Antibody Fv mutations against a Lysinibacillus T2SS/T4P/T4SS family ATPase

Target, a T2SS/T4P/T4SS family ATPase from Lysinibacillus (possibly one domain of it): MQNFETVVEQKCEQLLLKAYNFGASDILLVPESVHYRIYFRKYDRLLHAGELPHDLAERMISFYKFLAALDISERRKPHLYN

Starting Fv, numbered sequentially along each chain: VH: QVQLVQSGAEVRKPGASVKVSCKASGDISSSDMISWVRQAPGQGLEWMGSIILSYGRAAYAQKFQGRVTITADESTSTAYMELSSLRSEDTAIYYCARGYVYDFYFDSWGKGTLVTVSS VL: DIQMTQSPSTLSASIGDRVTITCRASEGISNKLAWYQQKPGKAPKLLIYKASSLASGAPSRFSGSGSGTDFTLTISSLQPDDFATYYCQQVYEVQFTFGGGTKLEIK

Structure prediction before any mutation:
């Protein structure tokens, strides 16, 4: 049985990889009433890339904030917006 | 319920290093965050840094500019904080705290470790 | 870093009083604010998270409000056990910062 916290880290890496492979410059996590909606921005267009439950999305955002605090400069990554 | 057990009080001379441990037990998860917060006598709370147990990398407050090293042993659910180049103003109680799962709120605290730095 | 300013630094009040303590952030932090209670010689204890959610085991006379930059902690009817210092903390960004504290003294 997969640990819920392991799922958060895996989901974070999967989302970054999907955005990178798509060629997105930005990832937008937009809160809606029952979920977060995911968009990838490429050029001036937004692609609907899926949804996340509120709890999972909040945890993913927190993990991304922690990673940003680690002063990571080696890899190009899309900007995360919420 | 999470319990955090810290190592005992330490006395050091200026220029030395000190390493404090924080063992977590109970409803702890490998993705929980252990943070270090200090409090000098009669003063407020000051965040020093945090580590996610499963990830093993730490974020640090800029004030401590490479003087603090935070590590973790996930297999024992233990975090460590090492502060080097000690000064008298580093005399304080050093707390560890568990962050609420990815919410960053410190919902469990150790009892604190007094570190005294004197000549 | 986000600066957290608490006021007042010391507050004297009587048993039964309604007490309000304020905390201001130097920039918007949404609802990412915690309140802690600390008694002399003890570790801090979480009272409020997400600005207004009561922590497990905290008495219902404690409440929090606010969003953005201005936050309050309220004790609806002060009890002798509430004699402590109260700290706010932002958890909006990982450079976590605490307010300077409010020492609550009972007259």
């Amino acid at each position: 049985m997969q640990n819920f916290e392991t799922v958060v880290e895996q989901k974070c890496e999967q989302l970054l990889l999907k955005a990178y492979n798509f060629g997105a410059s930005d990832i937008l996590l937009v809160p809606e009433s029952v979920h977060y909606r995911i968009y990838f921005r490429k050029y001036d267009r937004l692609l609907h890339a899926g949804e996340l439950p509120h709890d999972l999305a909040e945890r993913m955002i927190s993990f991304y904030k922690f990673l940003a605090a680690l002063d990571i400069s080696e890899r190009r990554k899309p900007h995360l917006y919420n | 319920q999470v319990q955090l057990v810290q190592s005992g009080a330490e006395v050091r001379k200026p220029g030395a290093s000190v390493k404090v441990s924080c063992k977590a037990s109970g409803d702890i998860s490998s993705s929980d965050m252990i943070s270090w917060v200090r409090q000098a006598p009669g003063q407020g709370l000051e965040w020093m840094g945090s580590i996610i147990l499963s990830y093993g990398r730490a974020a640090y407050a800029q004030k401590f500019q490479g003087r603090v090293t935070i590590t973790a042993d996930e297999s024992t659910s233990t975090a460590y904080m090492e502060l080097s180049s000690l000064r008298s103003e580093d005399t304080a109680i050093y707390y560890c705290a568990r962050g609420y799962v990815y919410d960053f709120y410190f919902d469990s605290w150790g009892k604190g470790t007094l570190v005294t730095v004197s000549s | 870093d986000i600066q957290m300013t608490q006021s007042p630094s010391t507050l004297s009040a009587s048993i039964g009083d309604r007490v309000t303590i304020t905390c201001r952030a130097s920039e918007g932090i949404s609802n990412k604010l915690a309140w802690y209670q600390q008694k002399p010689g003890k570790a801090p204890k979480l009272l409020i998270y997400k600005a207004s959610s009561l922590a497990s085991g905290a008495p219902s006379r404690f409440s929090g409000s606010g969003s953005g930059t201005d936050f309050t902690l309220t004790i609806s009817s002060l009890q002798p056990d509430d004699f402590a210092t109260y700290y706010c903390q932002q958890v909006y960004e990982v450079q976590f910062t605490f307010g300077g504290g409010t020492k609550l003294e009972i007259k």

All structures and binding outcomes here come from computational prediction, not from measurement.

Design 1 combines heavy-chain Y55I and A58F with light-chain Y92Q, and is predicted to weaken binding sharply relative to the starting Fv. Originally, heavy-chain Tyr55 in CDR-H2 rests against target Leu67 and Leu70, heavy-chain Ala58 grazes Leu70, and light-chain Tyr92 makes a backbone hydrogen bond with target Lys65. The mutant cannot be placed reliably, so its contacts offer no explanation.

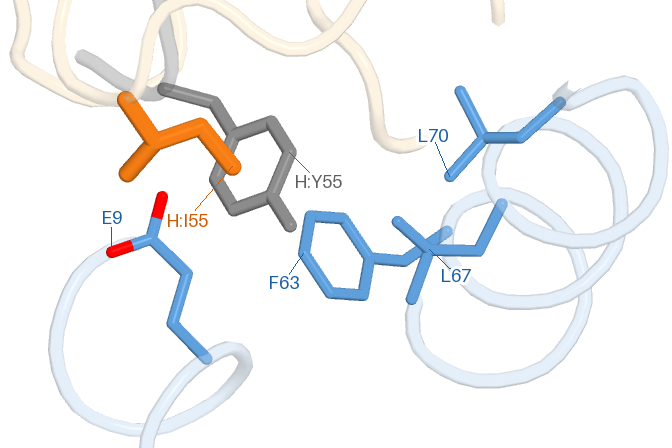
Heavy-chain Y55I near target Phe63, Leu67 and Leu70, with the old side chain gray, the new one orange and target residues blue. Throughout, dashed lines are the polar contacts of just the one model drawn; the text follows the consensus of the predictions, so the two can differ.

Design 2 tries heavy-chain S31R and F104L with light-chain Y92M. The calculation disfavors it. In the starting Fv, still the running best, heavy-chain Ser31 touches target Glu5 and heavy-chain Phe104 lies against target Ser62. An arginine near a glutamate looks attractive on paper, but no trustworthy pose emerges to show whether they pair.

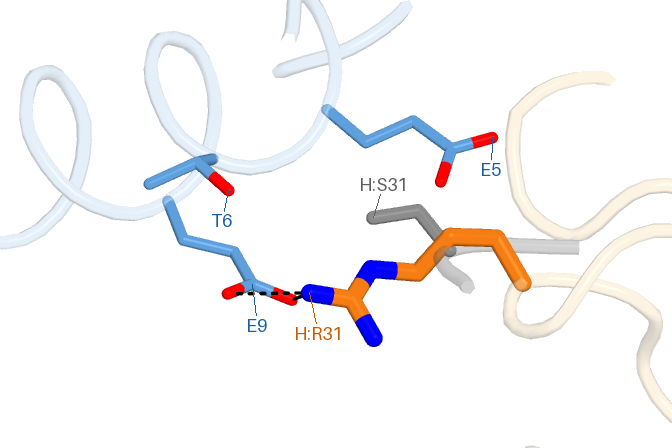
Heavy-chain S31R with target Glu5, Thr6 and Glu9.

Design 3, heavy-chain I52Y and A58I, is expected to reduce affinity greatly. Ile52 sits against target Phe66, and both mutations add bulk to CDR-H2. Crowding is plausible, but the pose is again too uncertain to confirm it.

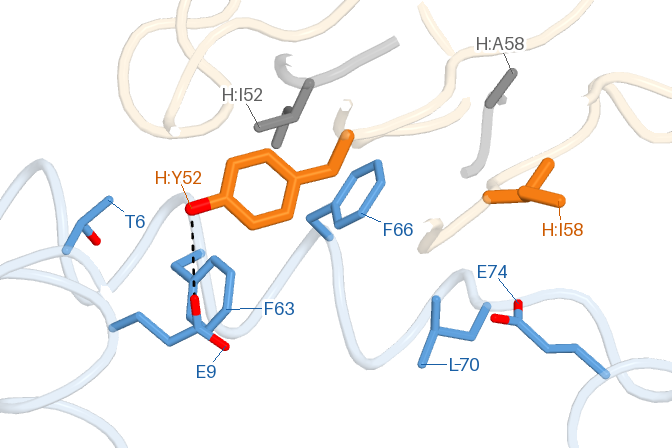
Heavy-chain I52Y and A58I near target Phe63, Phe66 and Leu70.

Design 4 pairs heavy-chain I28T and V101E, and is predicted to strengthen binding. Val101 in CDR-H3 only brushes target Glu5 and Arg59, whereas Glu101 forms a salt bridge and a backbone hydrogen bond with Arg59. Neighboring heavy-chain Tyr102 gains packing against target Glu9 and loses its backbone hydrogen bond to target Ser62. Position 28 makes no stable contact either way, so the new charge pair is the likelier cause, though it is not tested alone. Both mutations enter the running best.

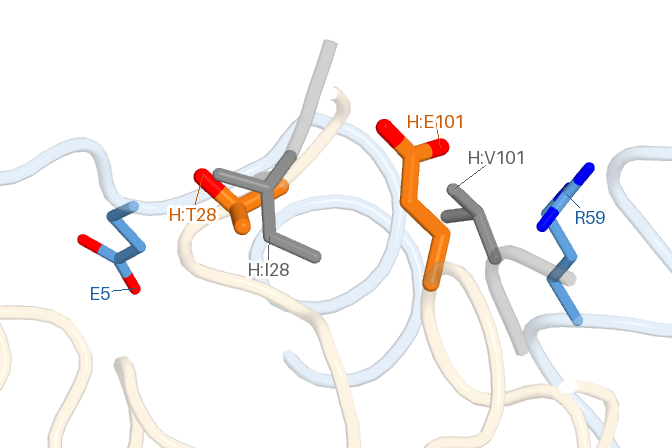
Heavy-chain V101E and I28T with target Glu5 and Arg59.

Design 5 adds heavy-chain S31Q and Y55F, which together are expected to enhance affinity. Ser31 has no lasting contact by now, while the longer Gln31 reaches target Thr6. Phe55 keeps the tyrosine's contacts with target Phe63, Leu67 and Leu70 and adds Gln2, Phe4, Glu9 and Phe66. Dropping the hydroxyl may let the ring settle into this largely hydrophobic patch without burying a polar group. Heavy-chain Arg57 also meets target Gln2, although heavy-chain Glu74 comes close to the like-charged target Glu5. This becomes the running best, with credit shared by the pair.

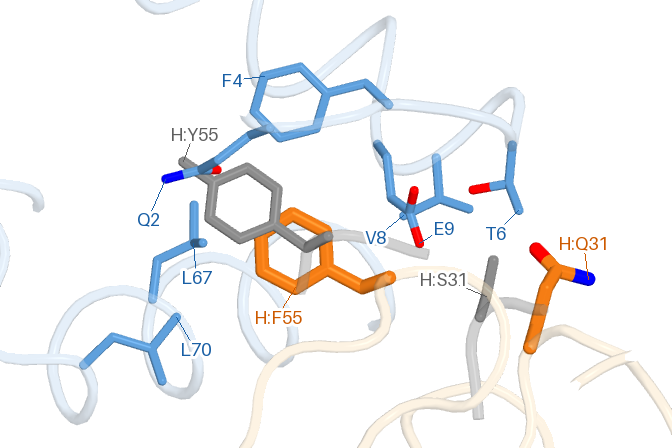
Heavy-chain Y55F and S31Q with target Phe4, Thr6, Leu67 and Leu70.

Design 6 makes heavy-chain R57K and Y102I plus light-chain Y92F, and is disfavored by the calculation. Tyr102 hydrogen bonds to target Thr6 and Glu9 while lying against Val8, Glu9, Arg59 and Phe63. Ile102 touches Val8, Ser62 and Phe63 but has no hydroxyl for those bonds, a likely cost. Lys57 keeps target Leu70 and loses Gln2. Light-chain Phe92 retains the bond to target Lys65, as a backbone interaction can.

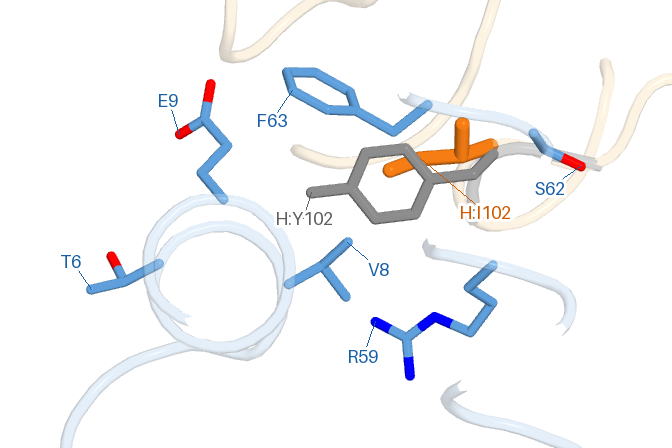
Heavy-chain Y102I with target Thr6, Val8, Glu9, Arg59 and Phe63.

With heavy-chain S50G and E101T and light-chain Y92I, design 7 is predicted to weaken binding substantially. Thr101 is short and neutral, and the salt bridge to target Arg59 disappears. Heavy-chain Phe55 also loses target Gln2, Phe4 and Glu9. Heavy-chain position 50 only skims target Phe66 either way, and light-chain Ile92 keeps the backbone bond, which makes the lost charge pair the main suspect.

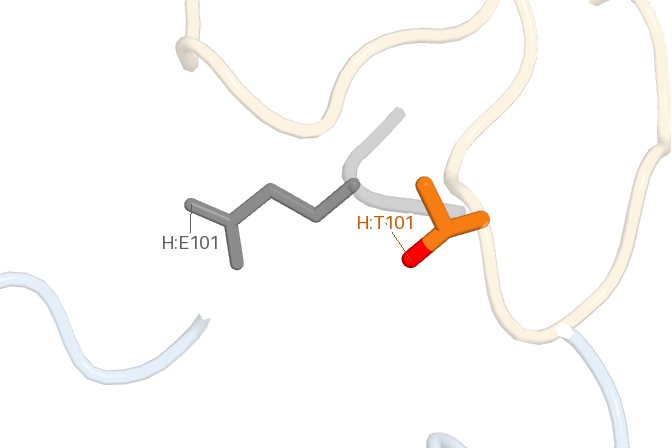
Heavy-chain E101T, with the old binder laid onto the new pose and no target residue close enough to draw.

Design 8 changes adjacent CDR-H3 residues through heavy-chain E101M and Y102H. The calculation strongly disfavors it. Met101 trades the salt bridge for contact with target Phe63. His102 touches target Arg59 and makes a backbone bond with Ser62, but lacks tyrosine's hydrogen bonds to Thr6 and Glu9. The pose shifts, and heavy-chain Ser54 loses its own hydrogen bond to Glu9. These polar interactions may help hold the Fv in register.

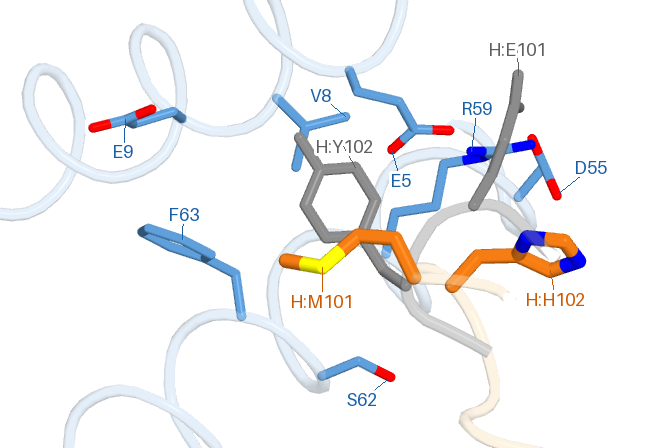
Heavy-chain Y102H and E101M with target Glu9, Arg59, Ser62 and Phe63.

Design 9 carries heavy-chain F55L and F104L, and is expected to reduce affinity. Leu55 holds only target Phe63 and Phe66 out of the broad patch the ring covers. Leu104 keeps target Ser62 but not Lys65. New contacts from heavy-chain Tyr100 to target Arg59 and heavy-chain Gln31 to target Glu9 apparently do not compensate. Leucine preserves hydrophobicity, so the size and flat shape of the rings probably matter too.

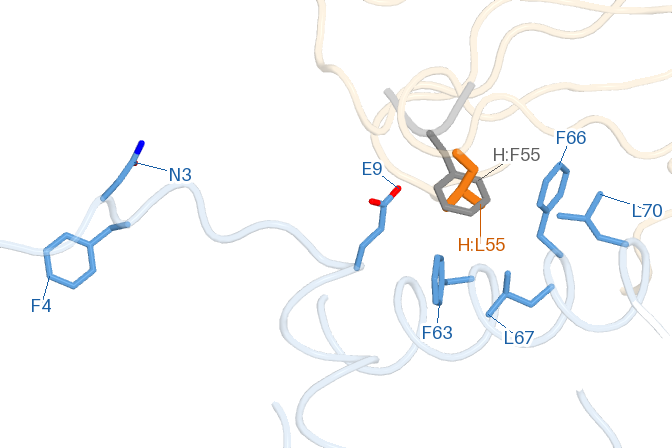
Heavy-chain F55L with target Phe4, Phe63, Phe66, Leu67 and Leu70.

For design 10, heavy-chain Y102R and light-chain V94N, the prediction is much weaker binding. Light-chain Val94 in CDR-L3 normally nestles against target Lys65, Phe66 and Ala69. Asparagine brings a polar group to that spot, while Arg102 puts a positive charge where the tyrosine meets target Arg59. Either could hurt, but there is no dependable pose to check.

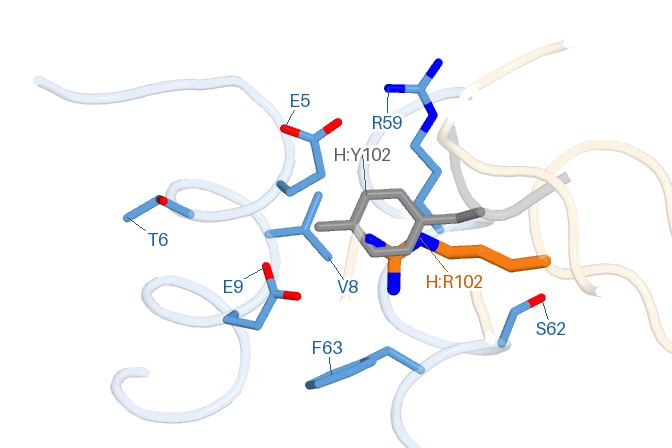
Heavy-chain Y102R with target Val8, Glu9, Arg59 and Phe63.

Design 11 uses heavy-chain F55I and Y102Q, and is heavily disfavored by the calculation. Like leucine, Ile55 reaches only target Phe63 and Phe66. Gln102 makes just glancing contact with target Arg59 and Ser62, suggesting that polarity alone cannot replace the tyrosine. The salt bridge from heavy-chain Glu101 also goes, even though that residue is unchanged.

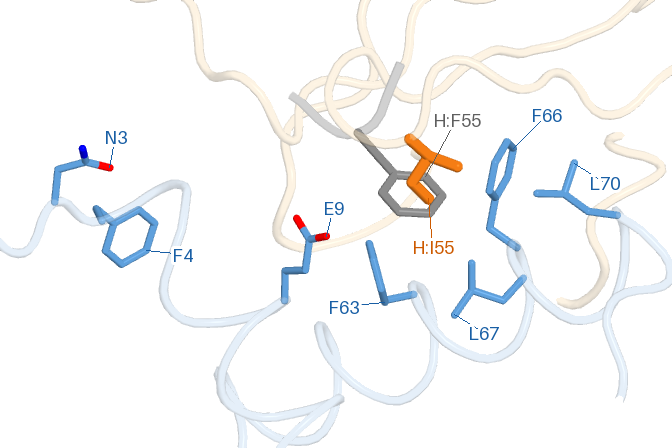
Heavy-chain F55I with target Phe63, Phe66, Leu67 and Leu70.

Design 12, heavy-chain I52A and F104Y, is predicted to weaken binding. Ile52 lies against target Phe63 and Phe66, while alanine hardly reaches Phe66. Tyr104 exchanges packing on target Ser62 and Lys65 for a hydrogen bond to the Ser62 backbone. Heavy-chain Asp103 gains a salt bridge with target Arg59, but heavy-chain Tyr102 loses its bond to target Thr6. The new polar contacts seem not to repay what is lost.

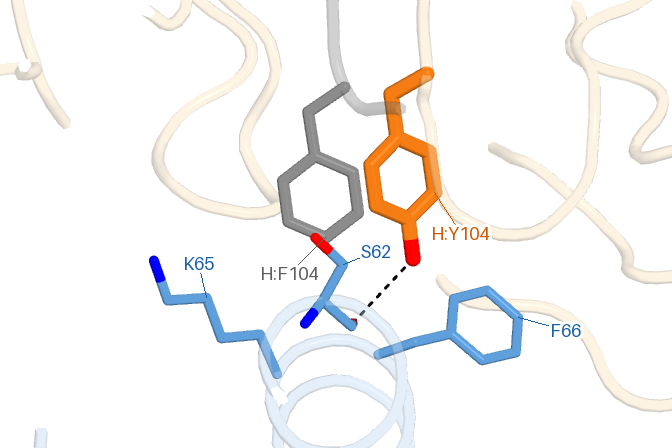
Heavy-chain F104Y with target Ser62, Lys65 and Phe66.

Design 13 joins heavy-chain I52G to light-chain Q95R, and affinity is expected to fall. Light-chain position 95 has no consistent target contact before or after. Gly52 gives up target Phe63 and scarcely meets Phe66, while nearby heavy-chain Ser54 loses target Glu9 and heavy-chain Phe55 loses target Gln2 and Phe4. With the alanine and tyrosine designs, this suggests that position 52 needs a medium-sized hydrophobic side chain.

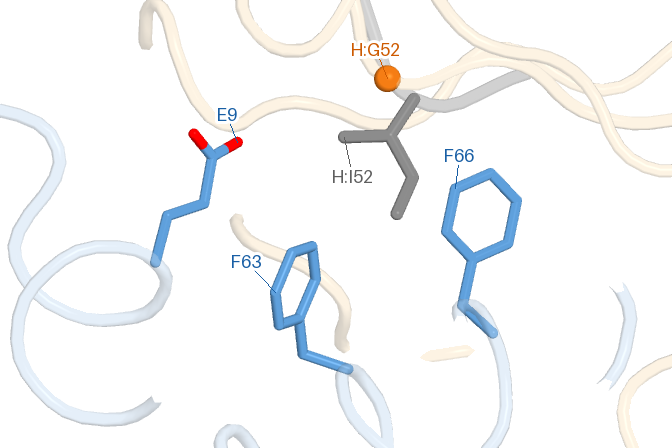
Heavy-chain I52G with target Glu9, Phe63 and Phe66.

Design 14 brings in heavy-chain L53P and R57E with light-chain K32E, and the calculation favors it. Light-chain Lys32 in CDR-L1 starts out salt-bridged to target Glu58 but only grazes it in the running best. Glu32 instead forms a salt bridge with target Lys65, so the charge reversal finds a different partner. Heavy-chain Glu57 keeps target Leu70 and drops Gln2, and heavy-chain Met33 loses target Phe66. Heavy-chain position 53 has no steady contact as leucine or proline, though proline may stiffen the loop. The new salt bridge is the most visible explanation, but is not isolated. All three mutations carry into the running best.

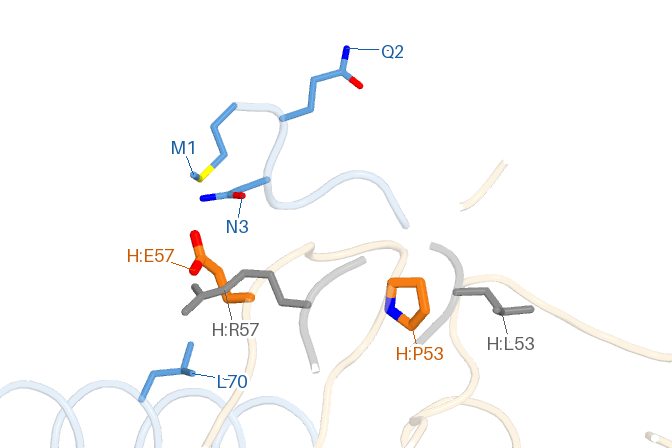
Heavy-chain R57E and L53P with target Gln2, Asn3 and Leu70.

Design 15 tries heavy-chain S54G and F55L, and is expected to reduce affinity. Glycine removes the hydroxyl that bonds to target Glu9. Leu55 again touches only target Phe63 and Phe66, giving up Asn3, Phe4, Glu9, Leu67 and Leu70. Heavy-chain Met33 regains Phe66, which seems little compensation.

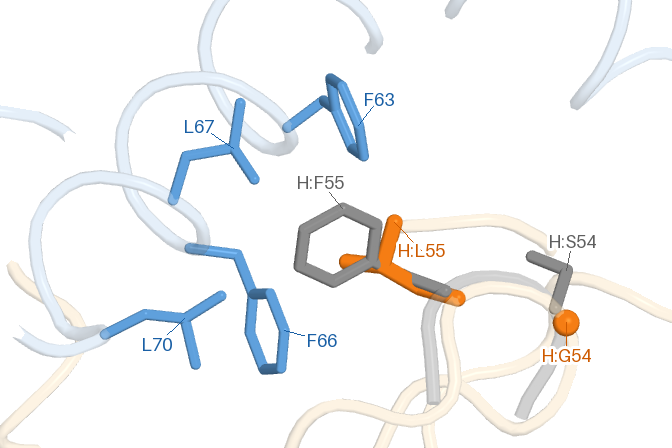
Heavy-chain F55L and S54G near target Phe63, Phe66, Leu67 and Leu70, with the old binder laid onto the new pose.

Design 16 combines heavy-chain F55P and light-chain Y92W. Binding is predicted to weaken markedly. Pro55 retains only target Phe63, the pose moves, and heavy-chain Ser54 and Tyr102 lose their hydrogen bond and packing, respectively, with target Glu9. Light-chain Trp92 preserves the backbone bond to target Lys65, so the small, backbone-constraining proline is the likelier cause.

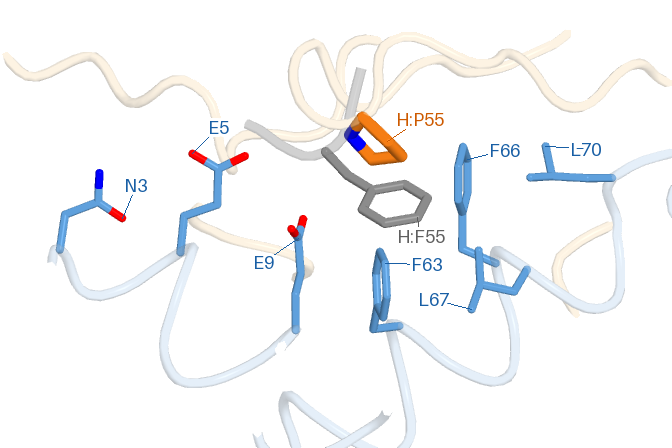
Heavy-chain F55P with target Glu9, Phe63, Leu67 and Leu70.

The overall best is design 14, which has a confidently modelled interface and is predicted to bind far more strongly than the starting Fv. It carries heavy-chain I28T, S31Q, L53P, Y55F, R57E and V101E, and light-chain K32E.

Final sequence: VH: QVQLVQSGAEVRKPGASVKVSCKASGDTSSQDMISWVRQAPGQGLEWMGSIIPSFGEAAYAQKFQGRVTITADESTSTAYMELSSLRSEDTAIYYCARGYEYDFYFDSWGKGTLVTVSS VL: DIQMTQSPSTLSASIGDRVTITCRASEGISNELAWYQQKPGKAPKLLIYKASSLASGAPSRFSGSGSGTDFTLTISSLQPDDFATYYCQQVYEVQFTFGGGTKLEIK

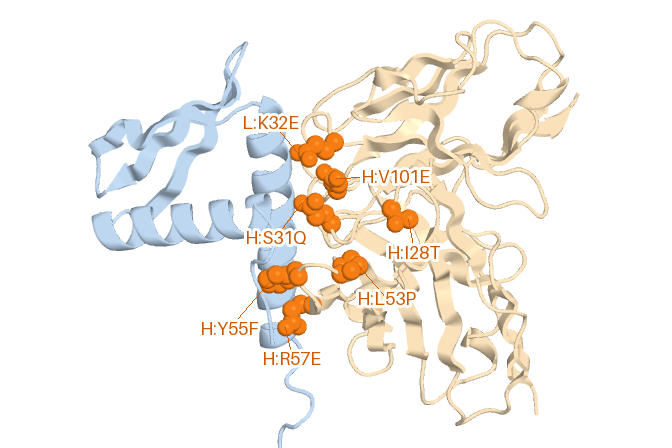
The final complex, with the target pale blue, the binder pale orange and side chains that differ from the start as orange spheres.

For this target, the predictions favor a hydrophobic center with well-placed polar contacts around it. Target Phe4, Phe63, Phe66, Leu67 and Leu70 are best covered by phenylalanine at heavy-chain 55, supported by isoleucine at 52. Tyrosine suits heavy-chain 102, where it can both pack and hydrogen bond to target Thr6 and Glu9, with heavy-chain Gln31 and Ser54 alongside. Heavy-chain Phe104 and light-chain Val94 supply nonpolar surface around target Ser62, Lys65 and Ala69.

The favored charges are glutamate at heavy-chain 101 for target Arg59 and at light-chain 32 for target Lys65, while light-chain Lys50 pairs with target Glu58. Light-chain Tyr92 bonds through the backbone, yet no design replacing it is favored.

The predictions argue against aliphatic residues at heavy-chain 55, replacing Tyr102 or Phe104, neutralizing Glu101, and making position 52 tiny or bulky. Every design changes several residues at once, so these preferences are inferences, firmest at heavy-chain 55 and 102, where the pattern recurs most.